Swapping residues in a minibinder against a FeoA-like protein

The target is a ferrous iron transporter FeoA-like domain-containing protein from Bacteroidota, and the sequence used here may be a single domain of it. The site of interest spans several strands, together with neighboring loops and helical segments.

Target sequence: MSVADAKTIRLSELPTGTRAVIKEHEQTDFKLTLMEMGCIPGEPVWIEMIAPMGDPMAIQIAGYYLSIRKQDAESIWVEVTPNYPNP

Starting minibinder, 72 residues: GEEEEEFKVSGVVFIPLDENDNVLLAIPAEPALKSEARRRLEDAARELSKRSSESAKDNLAIVELFLERVDQ

All structures and binding outcomes here are a model's predictions, and none comes from an experiment. Each candidate is made from the best design so far, called the reference, and compared with it. The first reference is the starting design, which the model cannot place on the target with confidence. Swaps always refer to the binder, and target residues are marked as such.

Candidate 1 carries D58K, reversing a charge in the binder's second helix, where the partners of Asp58 are unknown. The swap is predicted to weaken binding. Its placement is also uncertain, so no contact explains the loss.

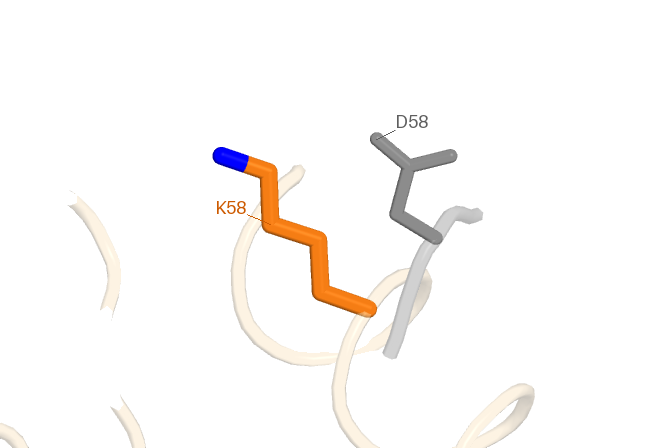
D58K, with the old binder overlaid on the new pose and no target residue near enough to draw; close-ups show old side chains in gray, new ones in orange and target residues in blue. The close-ups each come from a single predicted structure, whose polar contacts are dashed; the text follows the consensus of the predictions, so the two can differ.

Candidate 2 makes F66Q in the same helix, replacing an aromatic ring of unknown contacts with a polar amide. Predicted affinity decreases. Gln66 cannot be placed reliably either, so the loss of a useful hydrophobic surface is only a guess.

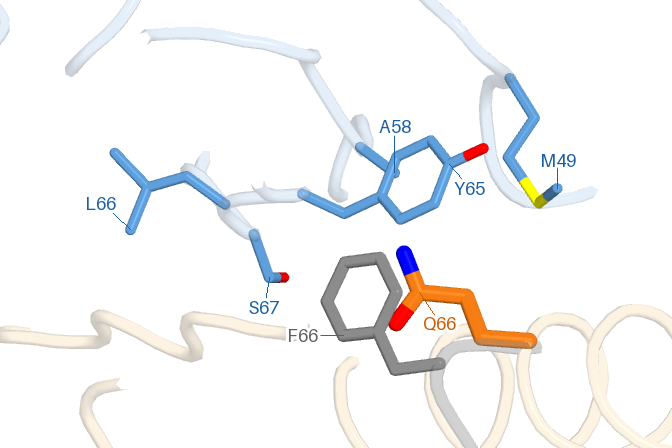
F66Q beside target Met49, Ala58, Tyr65, Leu66 and Ser67.

Candidate 3, I27V/L65E, shortens Ile27 in the third strand and puts an acid in place of Leu65 in the second helix. Neither old residue has known partners. The pair comes out behind in the prediction, again without a dependable pose. Both swaps reduce hydrophobic character, and either could be responsible.

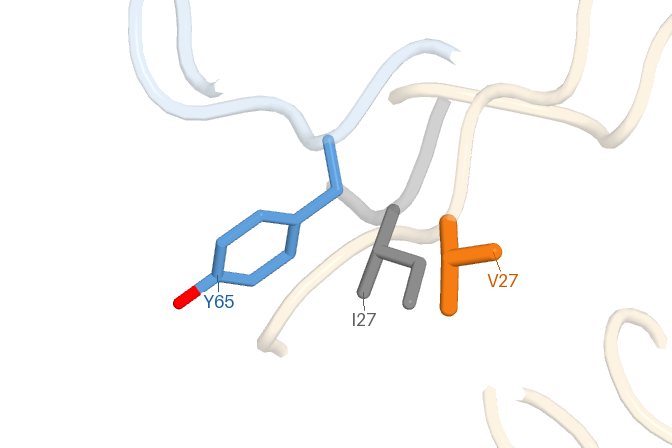
I27V next to target Tyr65.

Candidate 4, F7Y/I27V, repeats that shortening and adds a hydroxyl to Phe7 in the first strand, whose contacts are equally unknown. Predicted affinity is about the same, and the reference stays. Tyr7 finds no consistent partner, while Val27 forms a backbone hydrogen bond with the backbone of target Tyr65. Such a bond needs no particular side chain, which may be why valine is tolerated.

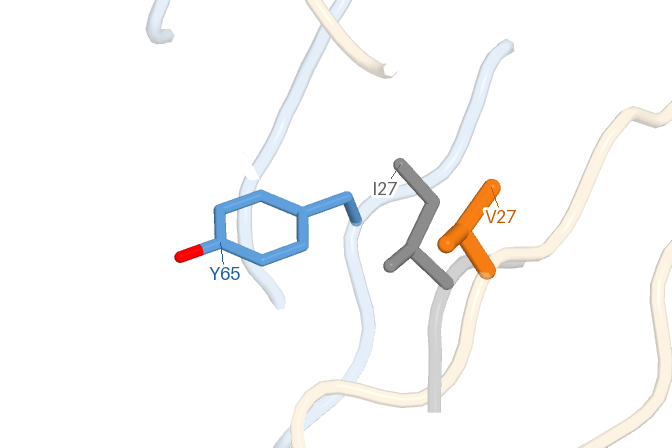
The I27V swap of candidate 4, with target Tyr65.

Candidate 5, K8E/D58K, reverses the charges of Lys8 in the first strand and Asp58 in the second helix, neither with assigned contacts. It is disfavored by the calculation. The pose remains unresolved, though the result agrees with that of D58K alone.

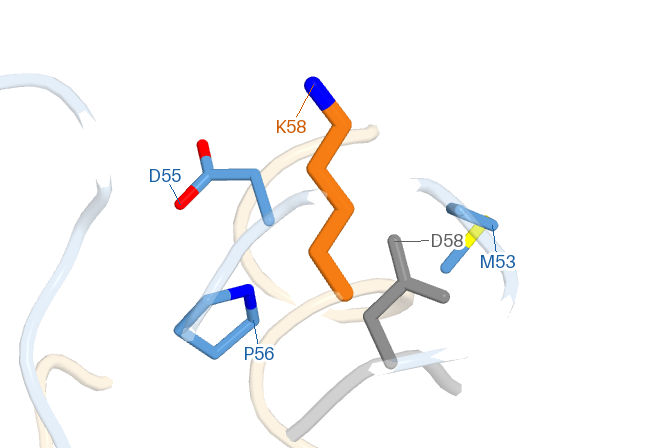
D58K near target Met53, Asp55 and Pro56.

Candidate 6 tries K8M, exchanging the same lysine for an uncharged chain of similar length. The prediction is essentially level, so the swap is not kept. Met8 makes no lasting contact with the target, which suggests that this position has little to offer the interface.

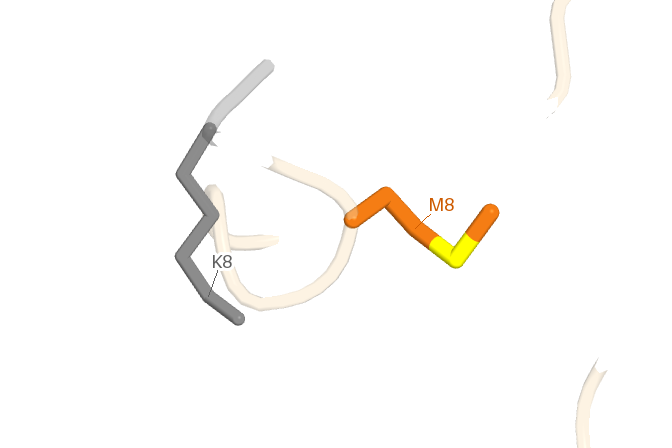
K8M, with the old binder overlaid on the new pose and no target residue within drawing range.

Candidate 7, S10Y/A29Y, puts tyrosines in place of two small loop residues whose partners are undetermined. It comes out neither ahead nor behind, and the starting design remains the reference. The added aromatic surface leaves the binder's placement in doubt.

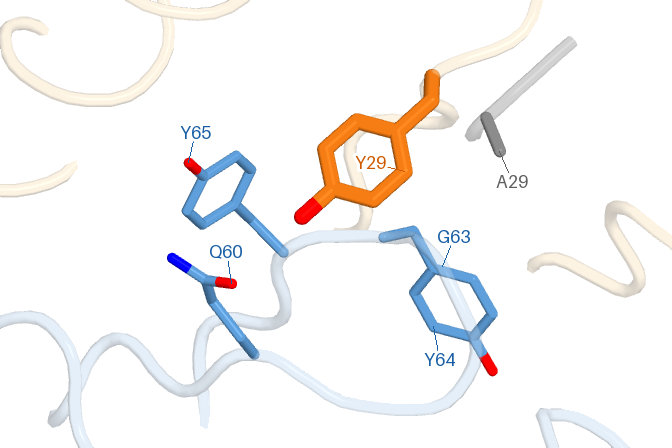
A29Y with target Gln60, Gly63, Tyr64 and Tyr65.

Candidate 8, N22H/A29K, changes loop residues Asn22 and Ala29, which flank the third strand and have no established contacts. The pair is predicted to strengthen binding and becomes the reference. His22 rests against target Arg69, while Lys29 hydrogen bonds to the backbone of target Ala62 and touches target Gly63. The longer side chains may secure both ends of the strand, although their contributions cannot be separated.

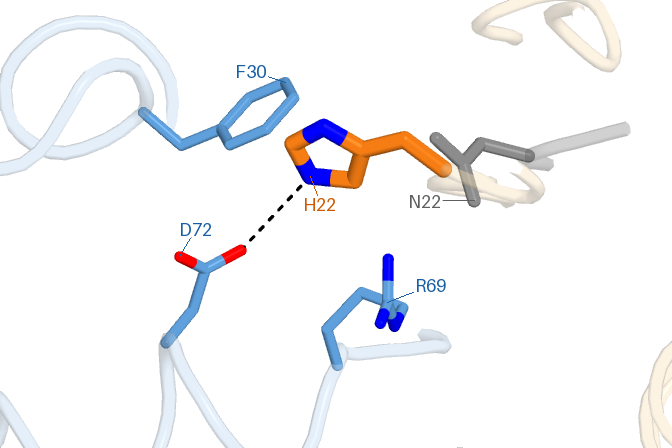
N22H among target Phe30, Arg69 and Asp72.

Candidate 9 is L25Q/D58I. In the reference, Leu25 of the third strand pairs its backbone with that of target Ser67. Asp58 lies against target Ala51, Met53 and Asp55 and hydrogen bonds to the backbone of that methionine. Predicted affinity decreases sharply, and the pose becomes uncertain. An isoleucine side chain cannot hydrogen bond as aspartate can, a plausible cost, but Gln25 may share the blame.

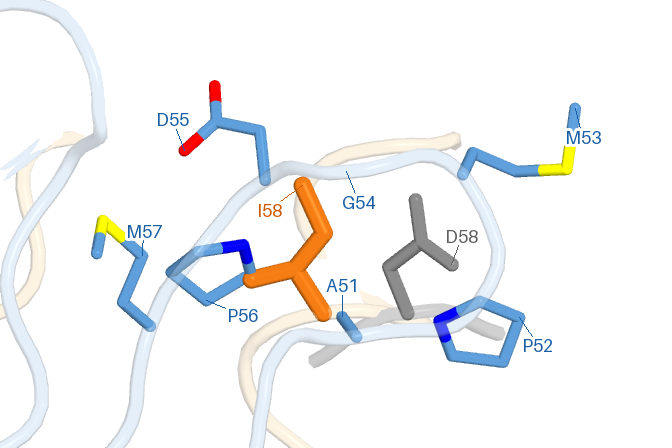
D58I overlaid on the earlier design's pose, beside target Ala51 through Met57.

Candidate 10, E6R/D58K, turns two acids into bases. Glu6 sits in a loop with no regular target partner, whereas Asp58 meets the loop around target Met53. The calculation strongly disfavors the pair and gives no trustworthy placement. A long, positive lysine may fit poorly where the short aspartate sits.

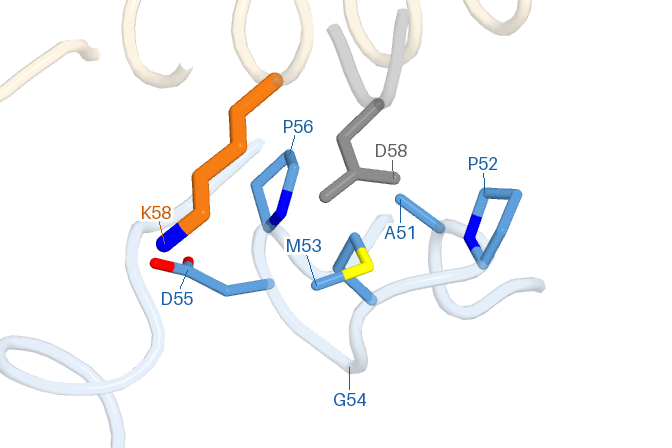
D58K alongside target Ala51 through Pro56.

Candidate 11, L24E/L25F, alters neighbors in the third strand: Leu24, which touches target Leu66, and Leu25, whose backbone bonds to target Ser67. Predicted binding hardly moves, and the reference is retained. Glu24 now lies against target Ser67, and Phe25 keeps the backbone bond. In this pose, strand pairing seems to matter more than these particular side chains.

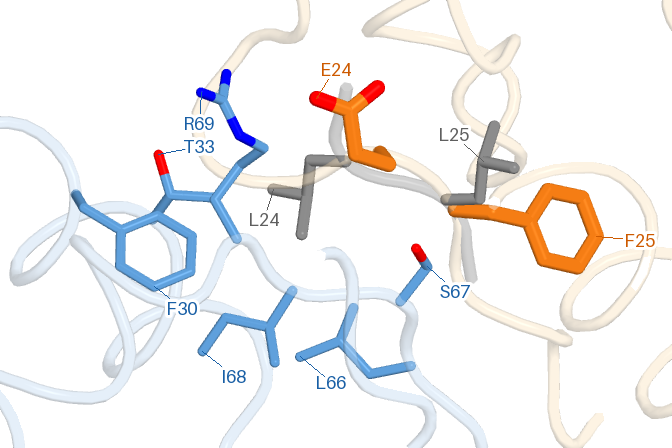
L24E/L25F with target Phe30, Thr33 and Leu66 through Arg69.

Candidate 12, H22N/D58K, restores asparagine where His22 meets target Arg69 and replaces the aspartate that bonds to target Met53. It comes out behind in the prediction. No new contacts can be read with confidence. Either swap could contribute, though D58K has already been unfavorable by itself.

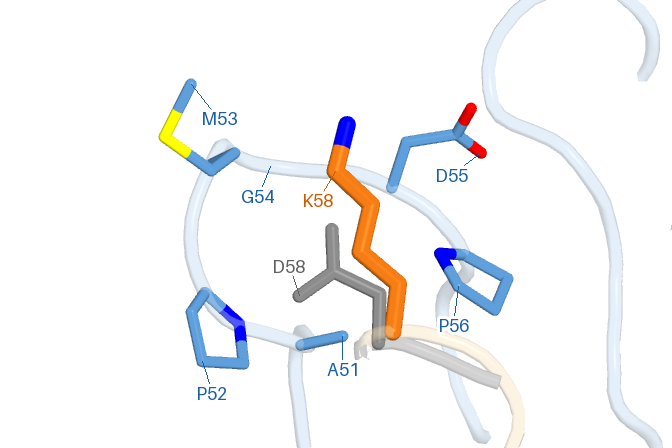
D58K and the target stretch from Ala51 to Pro56.

Candidate 13, D58V/F66L, changes two residues of the second helix. Asp58 contacts the loop around target Met53, and Phe66 covers target Ala58, Tyr65, Leu66 and Ser67. The swaps are predicted to weaken binding, and the pose is no longer reliable. Valine lacks the acid's polar group and leucine offers less surface than the ring, so both are possible causes.

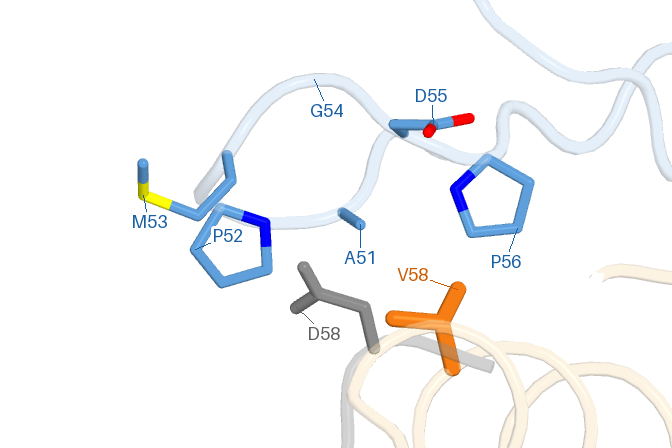
D58V near target Ala51 through Pro56.

Candidate 14, E6R/L33E, changes loop residues Glu6 and Leu33, neither of which consistently touches the target. Predicted affinity increases, and both swaps join the reference. Arg6 and Glu33 also lack stable partners. Elsewhere, binder Pro28 now meets target Tyr64, and Lys29 gains a hydrogen bond to target Gln60 and a backbone pairing with target Gly63. The effect appears indirect, and the contacts do not show which swap produces it.

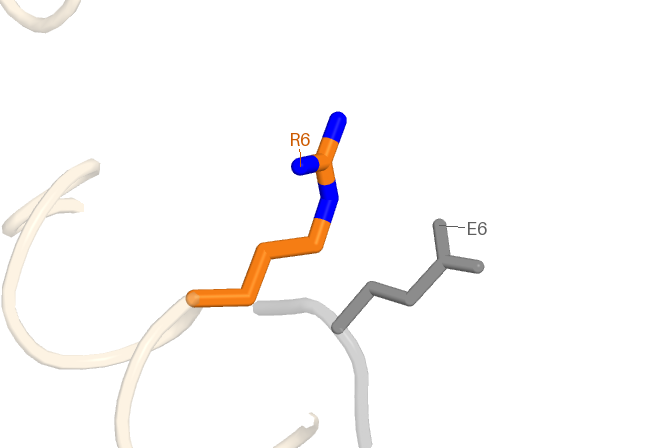
E6R, with the old binder overlaid on the new pose and no target residue close enough to show.

Candidate 15 makes V13E, putting an acid in the second strand where Val13 has no persistent target contact. It comes out far ahead in the prediction and becomes the reference. Glu13 has no steady partner either, but the binder shifts on the target. Its Ile15 now reaches target Met37, and its Leu17 reaches target Phe30 and Thr33.

In exchange, Pro28 leaves target Tyr64, Lys29 loses its backbone bond to target Gly63, and Asp58 leaves target Ala51. The new hydrophobic packing around the target helix probably outweighs these losses. Why glutamate brings about the shift is not evident from the contacts.

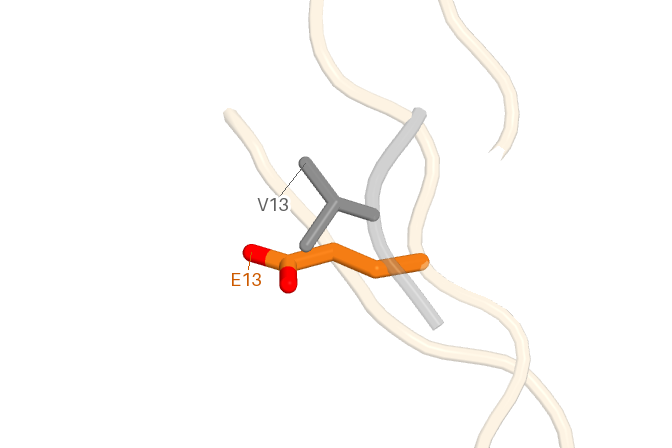
V13E, with no target residue near enough to be drawn.

Candidate 16 carries L24M. In the current pose, Leu24 nestles against target Leu66 and Ile68, and methionine offers a longer, unbranched hydrophobic chain. The swap is predicted to weaken binding greatly. Met24 touches target Met37 and Leu66 but loses target Ile68. The binder moves, regaining the contacts given up with V13E while Ile15 and Leu17 lose their packing on target Met37, Phe30 and Thr33. Leucine's branched shape may be what seats the strand so that those two residues can reach the helix.

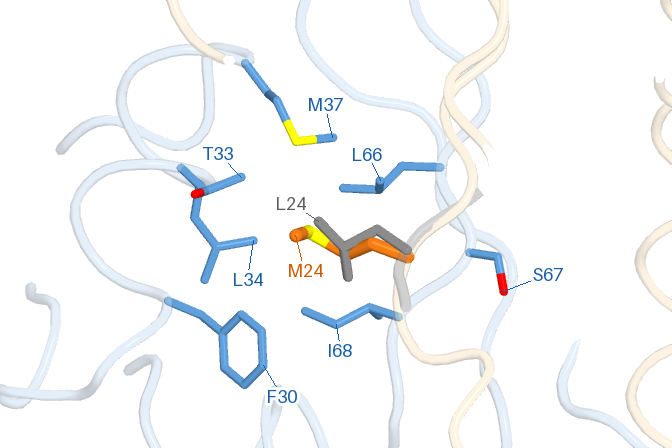
L24M among target Phe30, Leu34, Met37, Leu66 and Ile68.

Candidate 17, L24M/D58K, replaces the same leucine along with Asp58, which in this reference touches target Pro56 and forms a salt bridge with target Arg69. Predicted affinity falls steeply, and no dependable pose emerges. Lysine would put a positive charge near that arginine, probably compounding the cost of methionine.

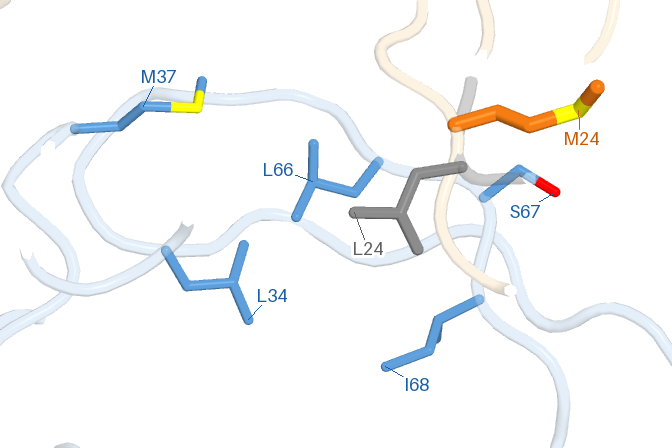
L24M with target Leu34, Met37, Leu66, Ser67 and Ile68.

Candidate 18 is H22N/L24M. His22 now lies against target Gln71 and Asp72, hydrogen bonding to the latter, while Leu24 contacts target Leu66 and Ile68. The pair is heavily disfavored by the calculation. Asn22 only grazes target Arg69, and Met24 settles on target Phe30, Leu34 and Leu66. As the pose shifts, binder Ala26 picks up target Met37, but Ile15 and Leu17 again lose their hold around the helix. Because L24M alone costs so much, the share due to H22N is unclear.

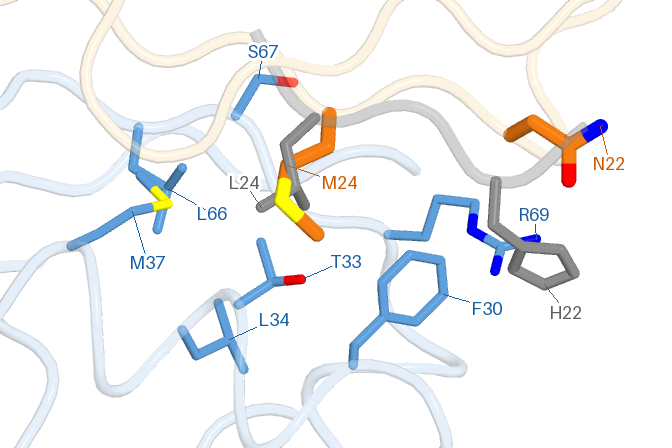
H22N/L24M with target Phe30, Leu34, Met37, Leu66 and Arg69.

Candidate 19, E3P/L24M, changes Glu3, a loop residue without a regular partner, together with the leucine on target Leu66 and Ile68. It comes out far behind in the prediction. Pro3 makes no lasting contact, Met24 touches target Leu34 and Leu66, and the same Ile15 and Leu17 packing disappears as the binder moves. The repeated pattern points to methionine as the likely cause.

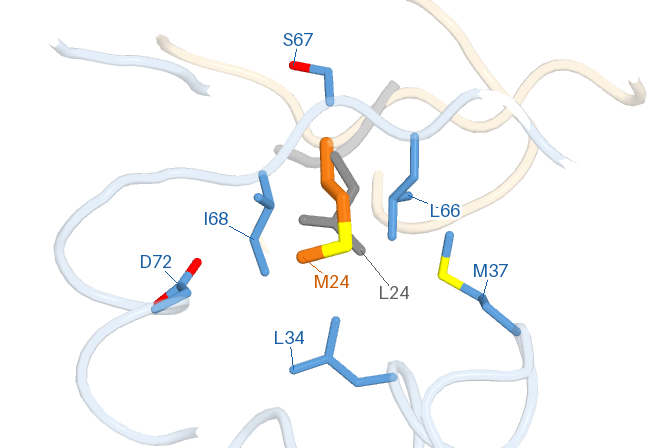
L24M beside target Leu34, Met37, Leu66, Ile68 and Asp72.

The best design overall is candidate 15, which carries E6R/V13E/N22H/A29K/L33E. It has a confidently modelled interface and is predicted to bind far better than the start.

Final sequence: GEEEERFKVSGVEFIPLDENDHVLLAIPKEPAEKSEARRRLEDAARELSKRSSESAKDNLAIVELFLERVDQ

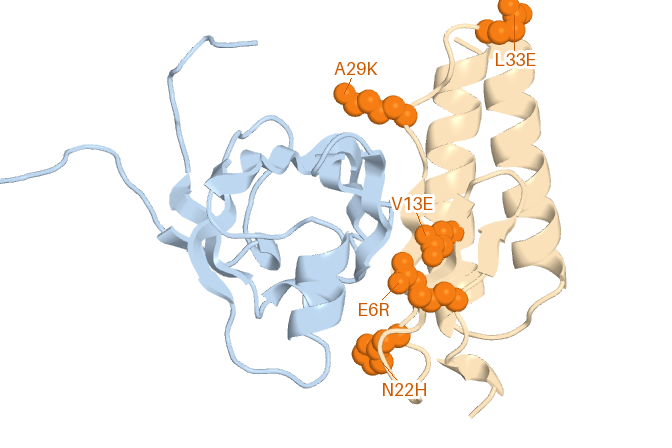
The whole final complex, with the target in pale blue, the binder in pale orange and side chains that differ from the start as orange spheres.

For this target, the predictions favor a binder that pairs a strand with the target's own and packs on both sides of it. Binder Leu25 and Ile27 supply backbone bonds to target Ser67 and Tyr65. On one side, leucine at position 24 fits against target Leu66 and Ile68, while hydrophobic Ile15 and Leu17 cover target Met37, Phe30 and Thr33. On the other, binder Ile62, Leu65 and Phe66 form a nonpolar face over target Met49, Ala51, Pro56, Ala58 and Tyr65.

Polar contacts complete the modelled interface. Binder Asp21 and Asp58 form salt bridges with target Arg69, and the binder's own Arg69 pairs with target Glu48. Binder Asn59 hydrogen bonds to target Ser67. His22 and Lys29, favored as a pair, meet target Asp72 and Gln60 respectively. Glutamate at position 13 and the E6R/L33E pair are also favored, apparently through indirect effects.

The predictions argue most clearly against methionine at position 24 in the final pose, lysine at 58 and glutamine at 66. Every candidate that replaces Asp58 or Phe66 falls behind, often with another swap present, so the favored choices remain a short acid at 58, an aromatic ring at 66 and leucine at 24.